# Minibinder variants against a DUF4019 protein

The target is a DUF4019 domain-containing protein from Betaproteobacteria.

Target sequence: MERASGFGYGGAISSTRAPTRNSTGIRRMKRRLLPALLAGCLCANAAHAASTPDTEAADTAARAWLALIDSNDFAASWQQAAALFKASISQQQWLDALHSARSPLGKLQARTLQSTVPARTLPGAPPGDYVVIQYRARFDNRAEAIETVTPQREADGSWRISGYFVN

Starting binder: MITLEELMERAKEELIKNGWAMVKIDDDALLALVPQTPKPSPELADEFMEFFRPIFEEFLRRKQ

Folding the sequences together gives this model.
């Protein structure tokens, strides 16, 4: 029972400062993704991962970052994220969010690369090198989850995470 | 059960307010981040929600 009873936020405490935050597409949008954006329906997945040196490096970085979360090293995951990520959420808000969203799932049992989509632009982000990666994952308390992780190449050449979804 | 439009509106409101959103339904959670500072304008939040609409659709589909 990993329900954190869906409230997240409206709750009492906006006061809580635990403020803290995706389509009517058709599920068979069946559209291919557009190269210039992560356009296209992520759920279409007709495109499979296309391996390039950048997508391999991004996948490696994403997996290393996720391993921090998988081992409950939530603080490290914030510390090692991209600058844009850290600007979007404070460390404490991130810890609270992961405690609510990931801890109830239990231990990771399997994670499989589902897709990678390079992009030069993302909404709200400056032009750059991004890879939107989806993994299919199984956890103790959730037979199927989709994690969407977005590594970004930073000025020093490293790939760091600028976005994360889990559902 | 929440509709797609209700889910996306809740997520958008949180993104505008915080720069990130967490929406919980029953024992499942959707966590979303906009890689942006300061917090996104309503127009930017609309672009973000549209770009990632399939993720919200999939989240609801899995709730079925």
């Amino acid at each position: 029972m990993e329900r954190a009873s869906g409230f997240g936020y409206g709750g009492a405490i906006s006061s809580t400062r635990a403020p803290t935050r995706n389509s009517t597409g058709i599920r068979r949008m069946k559209r291919r993704l557009l190269p210039a954006l992560l356009a296209g329906c992520l759920c279409a997945n007709a495109a499979h991962a296309a391996s390039t040196p950048d997508t391999e490096a991004a996948d490696t970085a994403a997996r290393a970052w996720l391993a921090l979360i998988d081992s409950n090293d939530f603080a490290a995951s914030w510390q090692q994220a991209a600058a844009l990520f850290k600007a979007s959420i404070s460390q404490q808000q991130w810890l609270d969010a992961l405690h609510s969203a990931r801890s109830p799932l239990g231990k990771l049992q399997a994670r499989t690369l589902q897709s990678t989509v390079p992009a030069r632009t993302l909404p709200g982000a400056p032009p750059g090198d991004y890879v939107v990666i989806q993994y299919r994952a199984r956890f103790d308390n959730r037979a199927e989850a989709i994690e969407t992780v977005t590594p970004q190449r930073e000025a020093d050449g490293s790939w760091r995470i600028s976005g994360y979804f889990v559902n | 059960m929440i509709t797609l439009e209700e889910l996306m509106e809740r997520a958008k409101e949180e993104l505008i307010k915080n720069g990130w959103a967490m929406v919980k339904i029953d024992d499942d959670a959707l966590l979303a981040l906009v890689p942006q500072t300061p917090k996104p304008s309503p127009e930017l939040a609309d672009e973000f929600m549209e770009f990632f609409r399939p993720i919200f659709e999939e989240f609801l589909r899995r709730k079925q």

All structures and binding outcomes here are computed estimates, and none has been measured.

## The second helix and the loops

Round 1 makes Gln36Ser + Phe59Leu in the binder. Gln36, in a loop, hydrogen-bonds through its backbone to target Ser88 and touches Gly124, while Phe59, on the second helix, rests against target Asn167. The variant is predicted to be affinity-lowering, so the starting binder remains the parent sequence. No reliable pose emerges. Both side chains shrink and may cover less surface, but either edit could be responsible.

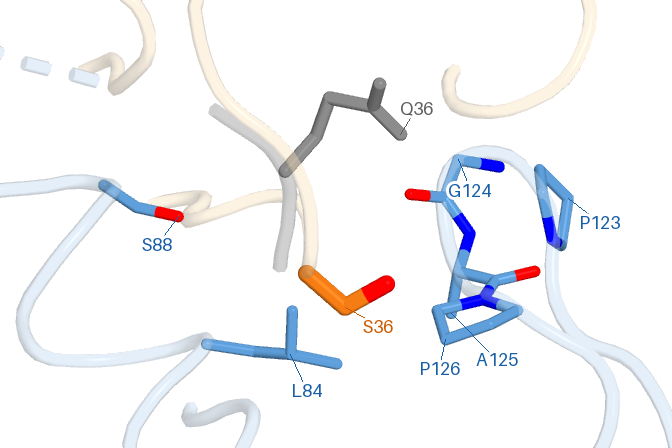
Gln36Ser laid onto the parent pose near target Ser88 and Gly124, with the old side chain gray, the new one orange and target residues blue. The close-ups each come from a single predicted structure, whose polar contacts are dashed; only those that persist from model to model count as bonds in the text.

Round 2 tries Arg53Lys, at a second-helix position with no persistent target contact. Relative to the parent sequence, this makes an equivalent binder in the prediction, and it is not kept. Lys53 also finds no steady partner, as one might expect of a swap that conserves charge.

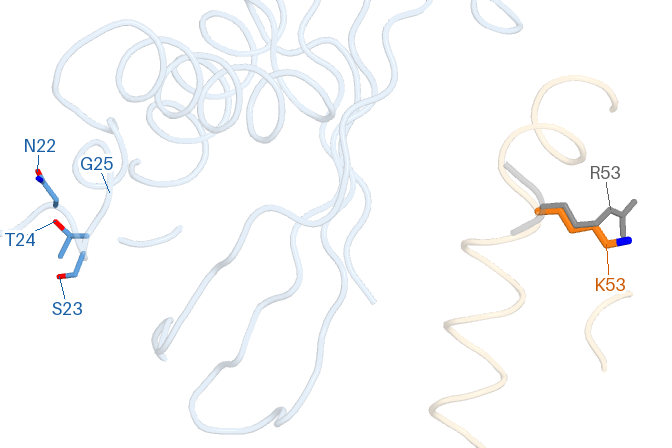
Arg53Lys, with target Asn22, Ser23 and Thr24.

Round 3 combines Trp20Val + Glu47Leu. The binder's loop residue Trp20 lies against target Ile89, and its helical Glu47 grazes target Pro123. After these edits, the binder is expected to hold on far more loosely than the parent sequence. It cannot be placed with confidence. Valine may be too short to replace the indole, though the two edits are not separated.

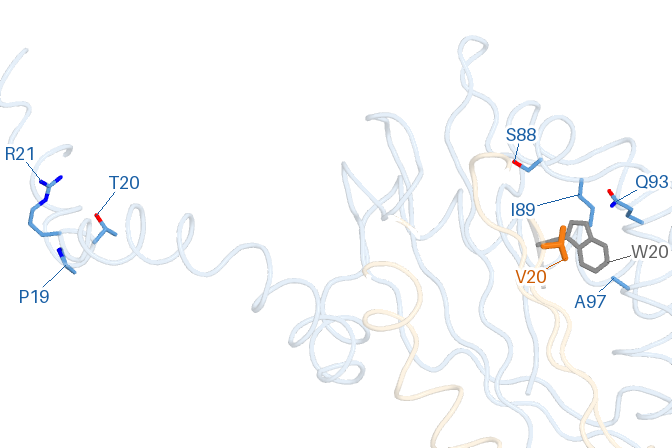
Trp20Val, with target Ile89, Gln93 and Ala97.

## The strands and the adjoining loop

Round 4 makes Lys24Glu + Pro35Phe. Lys24, on the binder's first strand, touches target Ser100, and Pro35, just past the second strand, sits against target Leu84 and Ser162. The pair greatly weakens predicted binding and leaves no dependable pose. Reversing a charge could be costly, as could trading a loop-stiffening proline for a bulky ring.

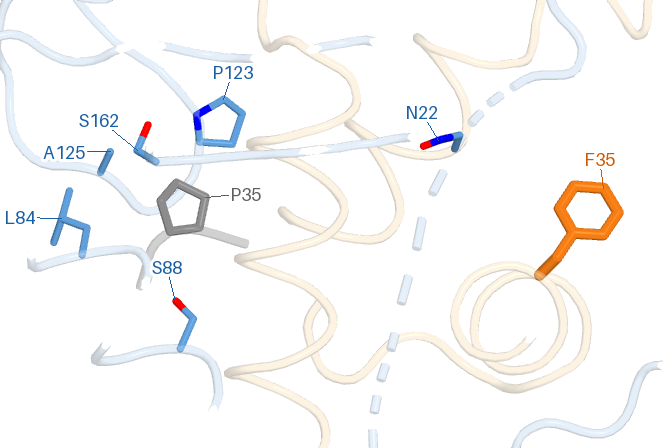
Pro35Phe laid onto the parent pose, with target Leu84 and Ser162.

Round 5 tests Leu30Asn, where the binder's second strand meets target Asn167. Its computed effect is to reduce binding. The new contacts are uncertain, but since the two side chains are similar in size, I suspect the loss of nonpolar surface or asparagine's poorer fit to a strand.

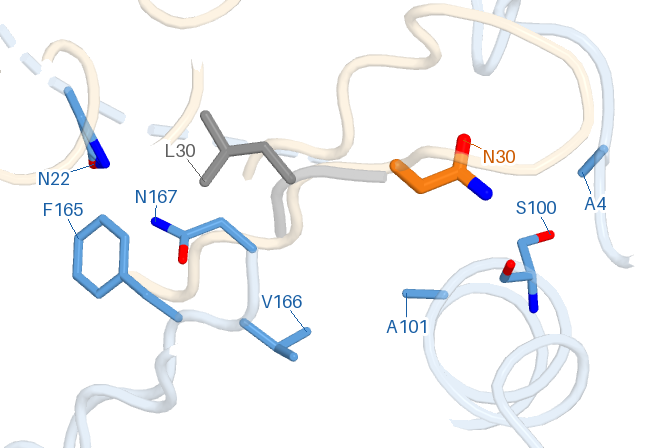
Leu30Asn laid onto the parent pose, with target Phe165 and Asn167.

## The end of the second helix

Round 6 pairs Pro54Trp + Arg62Ile. Binder Pro54 only brushes target Gly40, whereas Arg62 leans on target Glu144. The variant is predicted to have lower affinity, and its pose is unresolved. Removing a positive charge beside a glutamate is one plausible cost, and accommodating tryptophan is another.

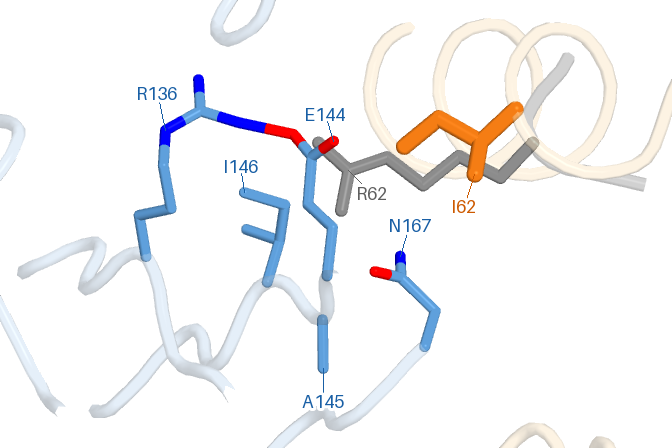
Arg62Ile laid onto the parent pose, with target Glu144 and Asn167.

Round 7 makes Phe59Asn + Arg62Lys, changing the residues that touch target Asn167 and Glu144, respectively. Relative to the parent sequence, the modelled result is a poorer binder, with no trustworthy pose. The positive charge survives, so the loss may reflect the missing aromatic ring, arginine's reach and hydrogen bonding, or both.

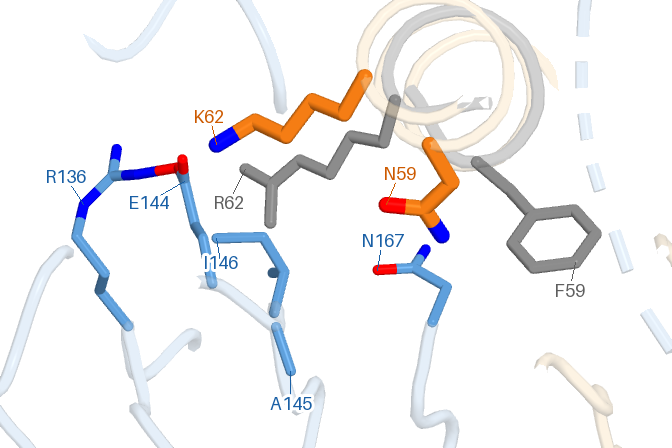
Phe59Asn + Arg62Lys laid onto the parent pose, with target Glu144, Ile146 and Asn167.

## The rim and the supporting helices

Round 8 tries Ala29Met, at a second-strand position touching target Ala101. Afterwards the binder is predicted to hold on about as tightly as the parent sequence, which is retained. The pose shifts, yet Met29 still meets only target Ala101, so the extra length apparently buys nothing.

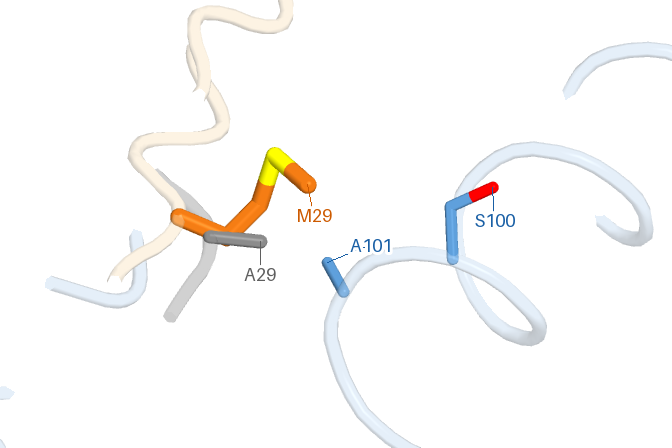
Ala29Met, with target Ser100 and Ala101.

Round 9 combines Trp20His + Arg62Glu, altering the binder's contacts with target Ile89 and Glu144. Together they weaken computed binding, and no clear pose results. Histidine offers less hydrophobic surface, and the new glutamate could repel target Glu144. Either would fit.

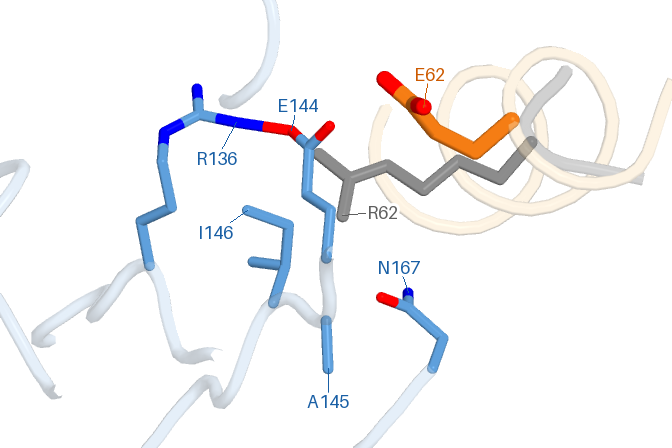
Arg62Glu laid onto the parent pose, with target Arg136 and Glu144.

Round 10 makes Glu14Trp on the binder's first helix, where the glutamate has no lasting target contact. The predicted effect is reduced binding, without a settled pose. The contacts do not explain this.

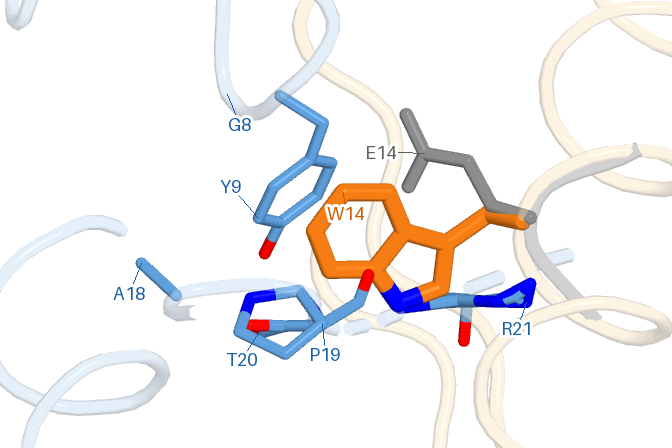
Glu14Trp laid onto the parent pose, with target Tyr9, Pro19 and Arg21.

Round 11 tests Phe56Ser, replacing a second-helix ring that only skims target Phe165. The variant is predicted to be strongly affinity-lowering and has no reliable placement. So slight a contact hardly accounts for that, and the ring may instead support the binder's own core.

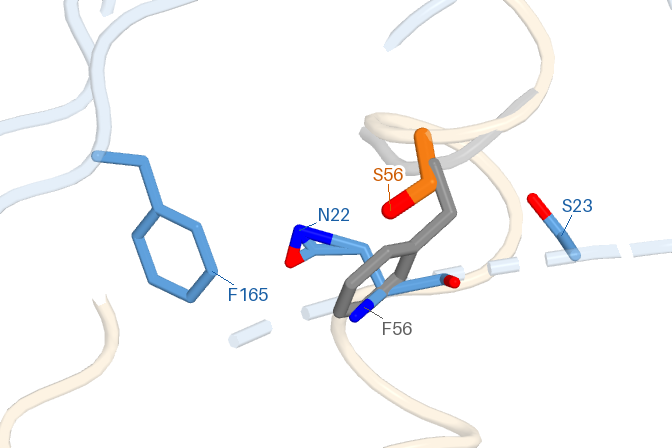
Phe56Ser laid onto the parent pose, with target Phe165.

Round 12 makes Trp20Phe + Phe56Leu, at the positions that rest on target Ile89 and skim target Phe165. Relative to the parent sequence, this gives a poorer predicted binder, again of uncertain pose. The loss is milder than with Ser56, as it could be if leucine partly fills the ring's space, although the edit at 20 confounds the comparison.

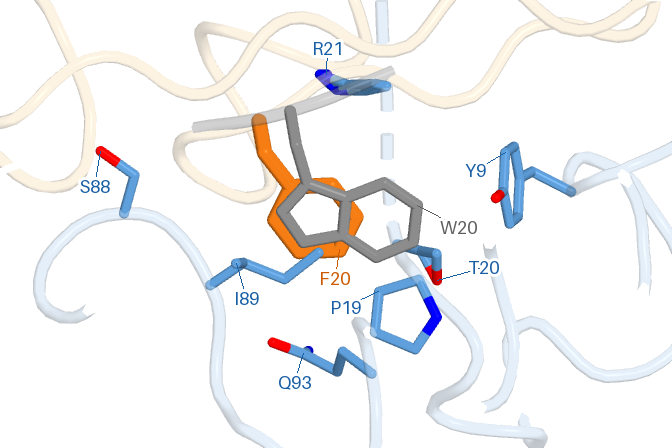
Trp20Phe laid onto the parent pose, with target Ile89 and Gln93.

## The face against the target helix

Round 13 tries Met22Leu on the binder's first strand, where methionine lies against target Ala97 and Ser100. After this edit, the binder is expected to hold on more tightly, and the variant becomes the parent sequence. The pose shifts, and Leu22 keeps only the contact with target Ser100. Perhaps the shorter, less flexible side chain lets the strand seat better against the target helix.

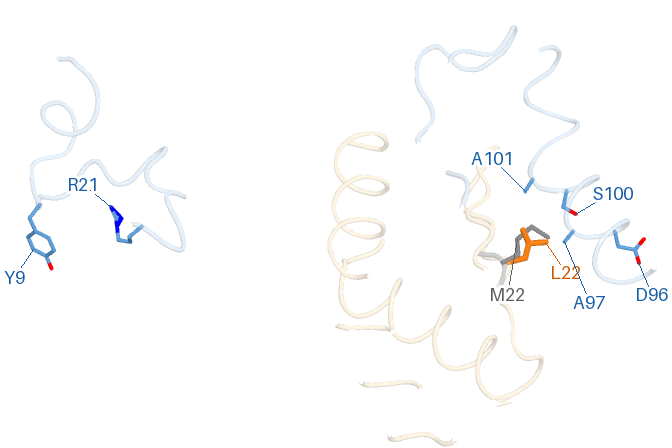
Met22Leu, with target Ala97 and Ser100.

Round 14 adds Trp20Phe + Phe48Ile. In the new parent sequence, Trp20 touches target Ile89, Gln93 and Ala97, and Phe48, on the second helix, meets target Pro123. The pair strengthens predicted binding and is carried forward. Phe20 retains target Ile89 and Gln93, and Ile48 retains target Pro123. Binder Pro35, Phe51 and Pro54 gain contacts with target Gly163, Leu38 and Ala39, respectively, so smaller side chains may let the surfaces settle together. Trp20Phe also featured in round 12, which casts suspicion on Phe56Leu there, though the parent sequences differ.

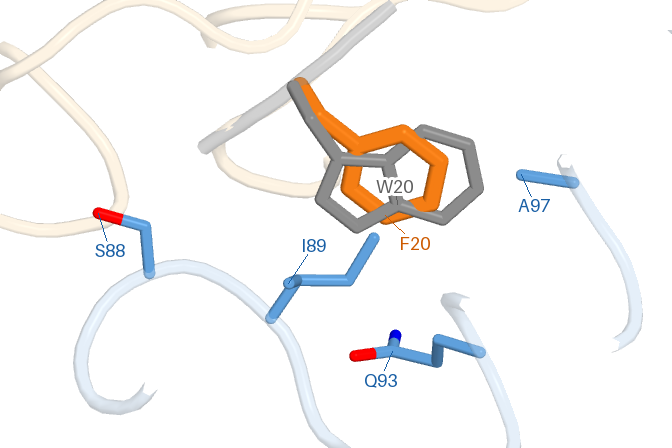
Trp20Phe, with target Ile89, Gln93 and Ala97.

## The target sheet and its neighbouring loop

Round 15 makes Ala32Leu + Ile55Glu. Ala32, on the binder's second strand, touches target Phe165. Ile55, on the second helix, contacts target Thr148 and Phe165 and makes a backbone hydrogen bond to target Asn167. The variant is predicted to be strongly affinity-enhancing and becomes the parent sequence. Both new side chains lie against target Phe165, and Glu55 hydrogen-bonds to target Thr148.

Nearby, binder Leu30 gains target Phe165 as binder Val34 loses it. Binder Leu33 trades target Trp94 for Ser88, and binder Pro35 trades target Leu122 for Ala125. Leucine probably covers the phenyl ring more fully while glutamate gives the threonine hydroxyl a partner, but neither edit can be credited alone.

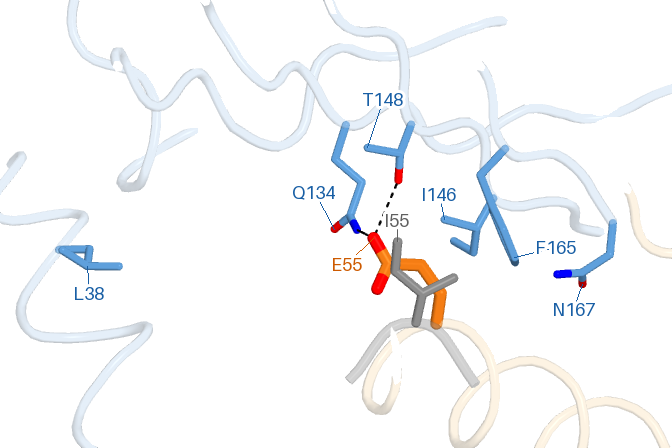
Ile55Glu, with target Thr148, Phe165 and Asn167.

Round 16 tests Glu47Tyr, where the binder's glutamate just grazes target Pro123. Relative to the parent sequence, the computed result is a far poorer binder, and the edit is dropped. Tyr47 likewise only grazes that proline, while binder Ile48 picks up a contact with it. These contacts do not explain so large a loss. Glutamate may simply suit this stretch of helix better.

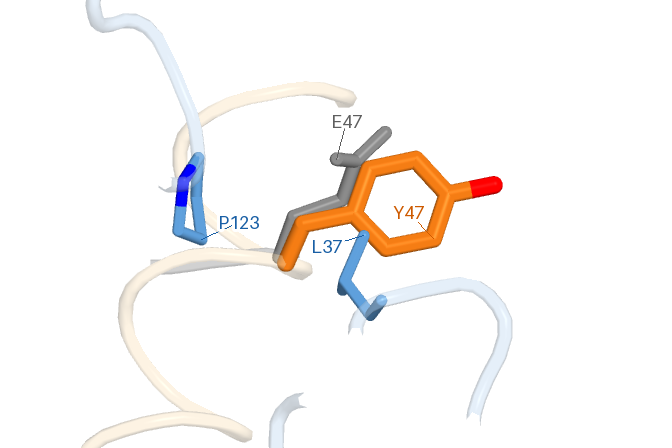
Glu47Tyr, with target Leu37 and Pro123.

## What the target wants

The best design is that of round 15, carrying Trp20Phe + Met22Leu + Ala32Leu + Phe48Ile + Ile55Glu. It is predicted to bind far better than the start, with a confidently modelled interface.

Final binder: MITLEELMERAKEELIKNGFALVKIDDDALLLLVPQTPKPSPELADEIMEFFRPEFEEFLRRKQ

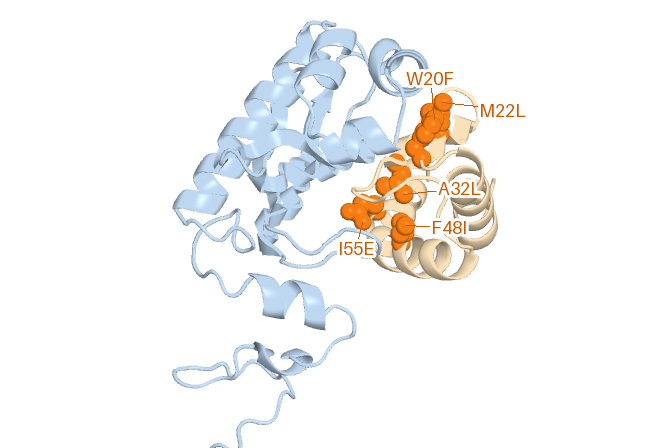
The final complex, with the target pale blue, the binder pale orange and side chains that differ from the start as orange spheres.

The predictions favor a hydrophobic binder strand, with leucines at 30 to 33, that pairs through its backbone with target Tyr164 and Val166. Binder Leu30 and Leu32 cover target Phe165, while Leu31 and Leu33 reach target Trp94 and Phe85, respectively. Together with Leu32, they favor a glutamate at binder position 55 to hydrogen-bond with target Thr148.

Around this centre, moderately sized nonpolar side chains fare best in the binder: leucine at 22, and phenylalanine at 20 paired with isoleucine at 48. The models also support keeping binder Pro35 and Gln36 in the loop, Phe59 against target Asn167 and Arg62 beside target Glu144, although that evidence comes from paired edits.

They disfavor small polar residues at binder positions 30 and 56, and possibly valine or histidine at 20. Bulky aromatics in place of binder Glu14 or Glu47 are also best avoided, since even positions with little target contact can cost predicted affinity.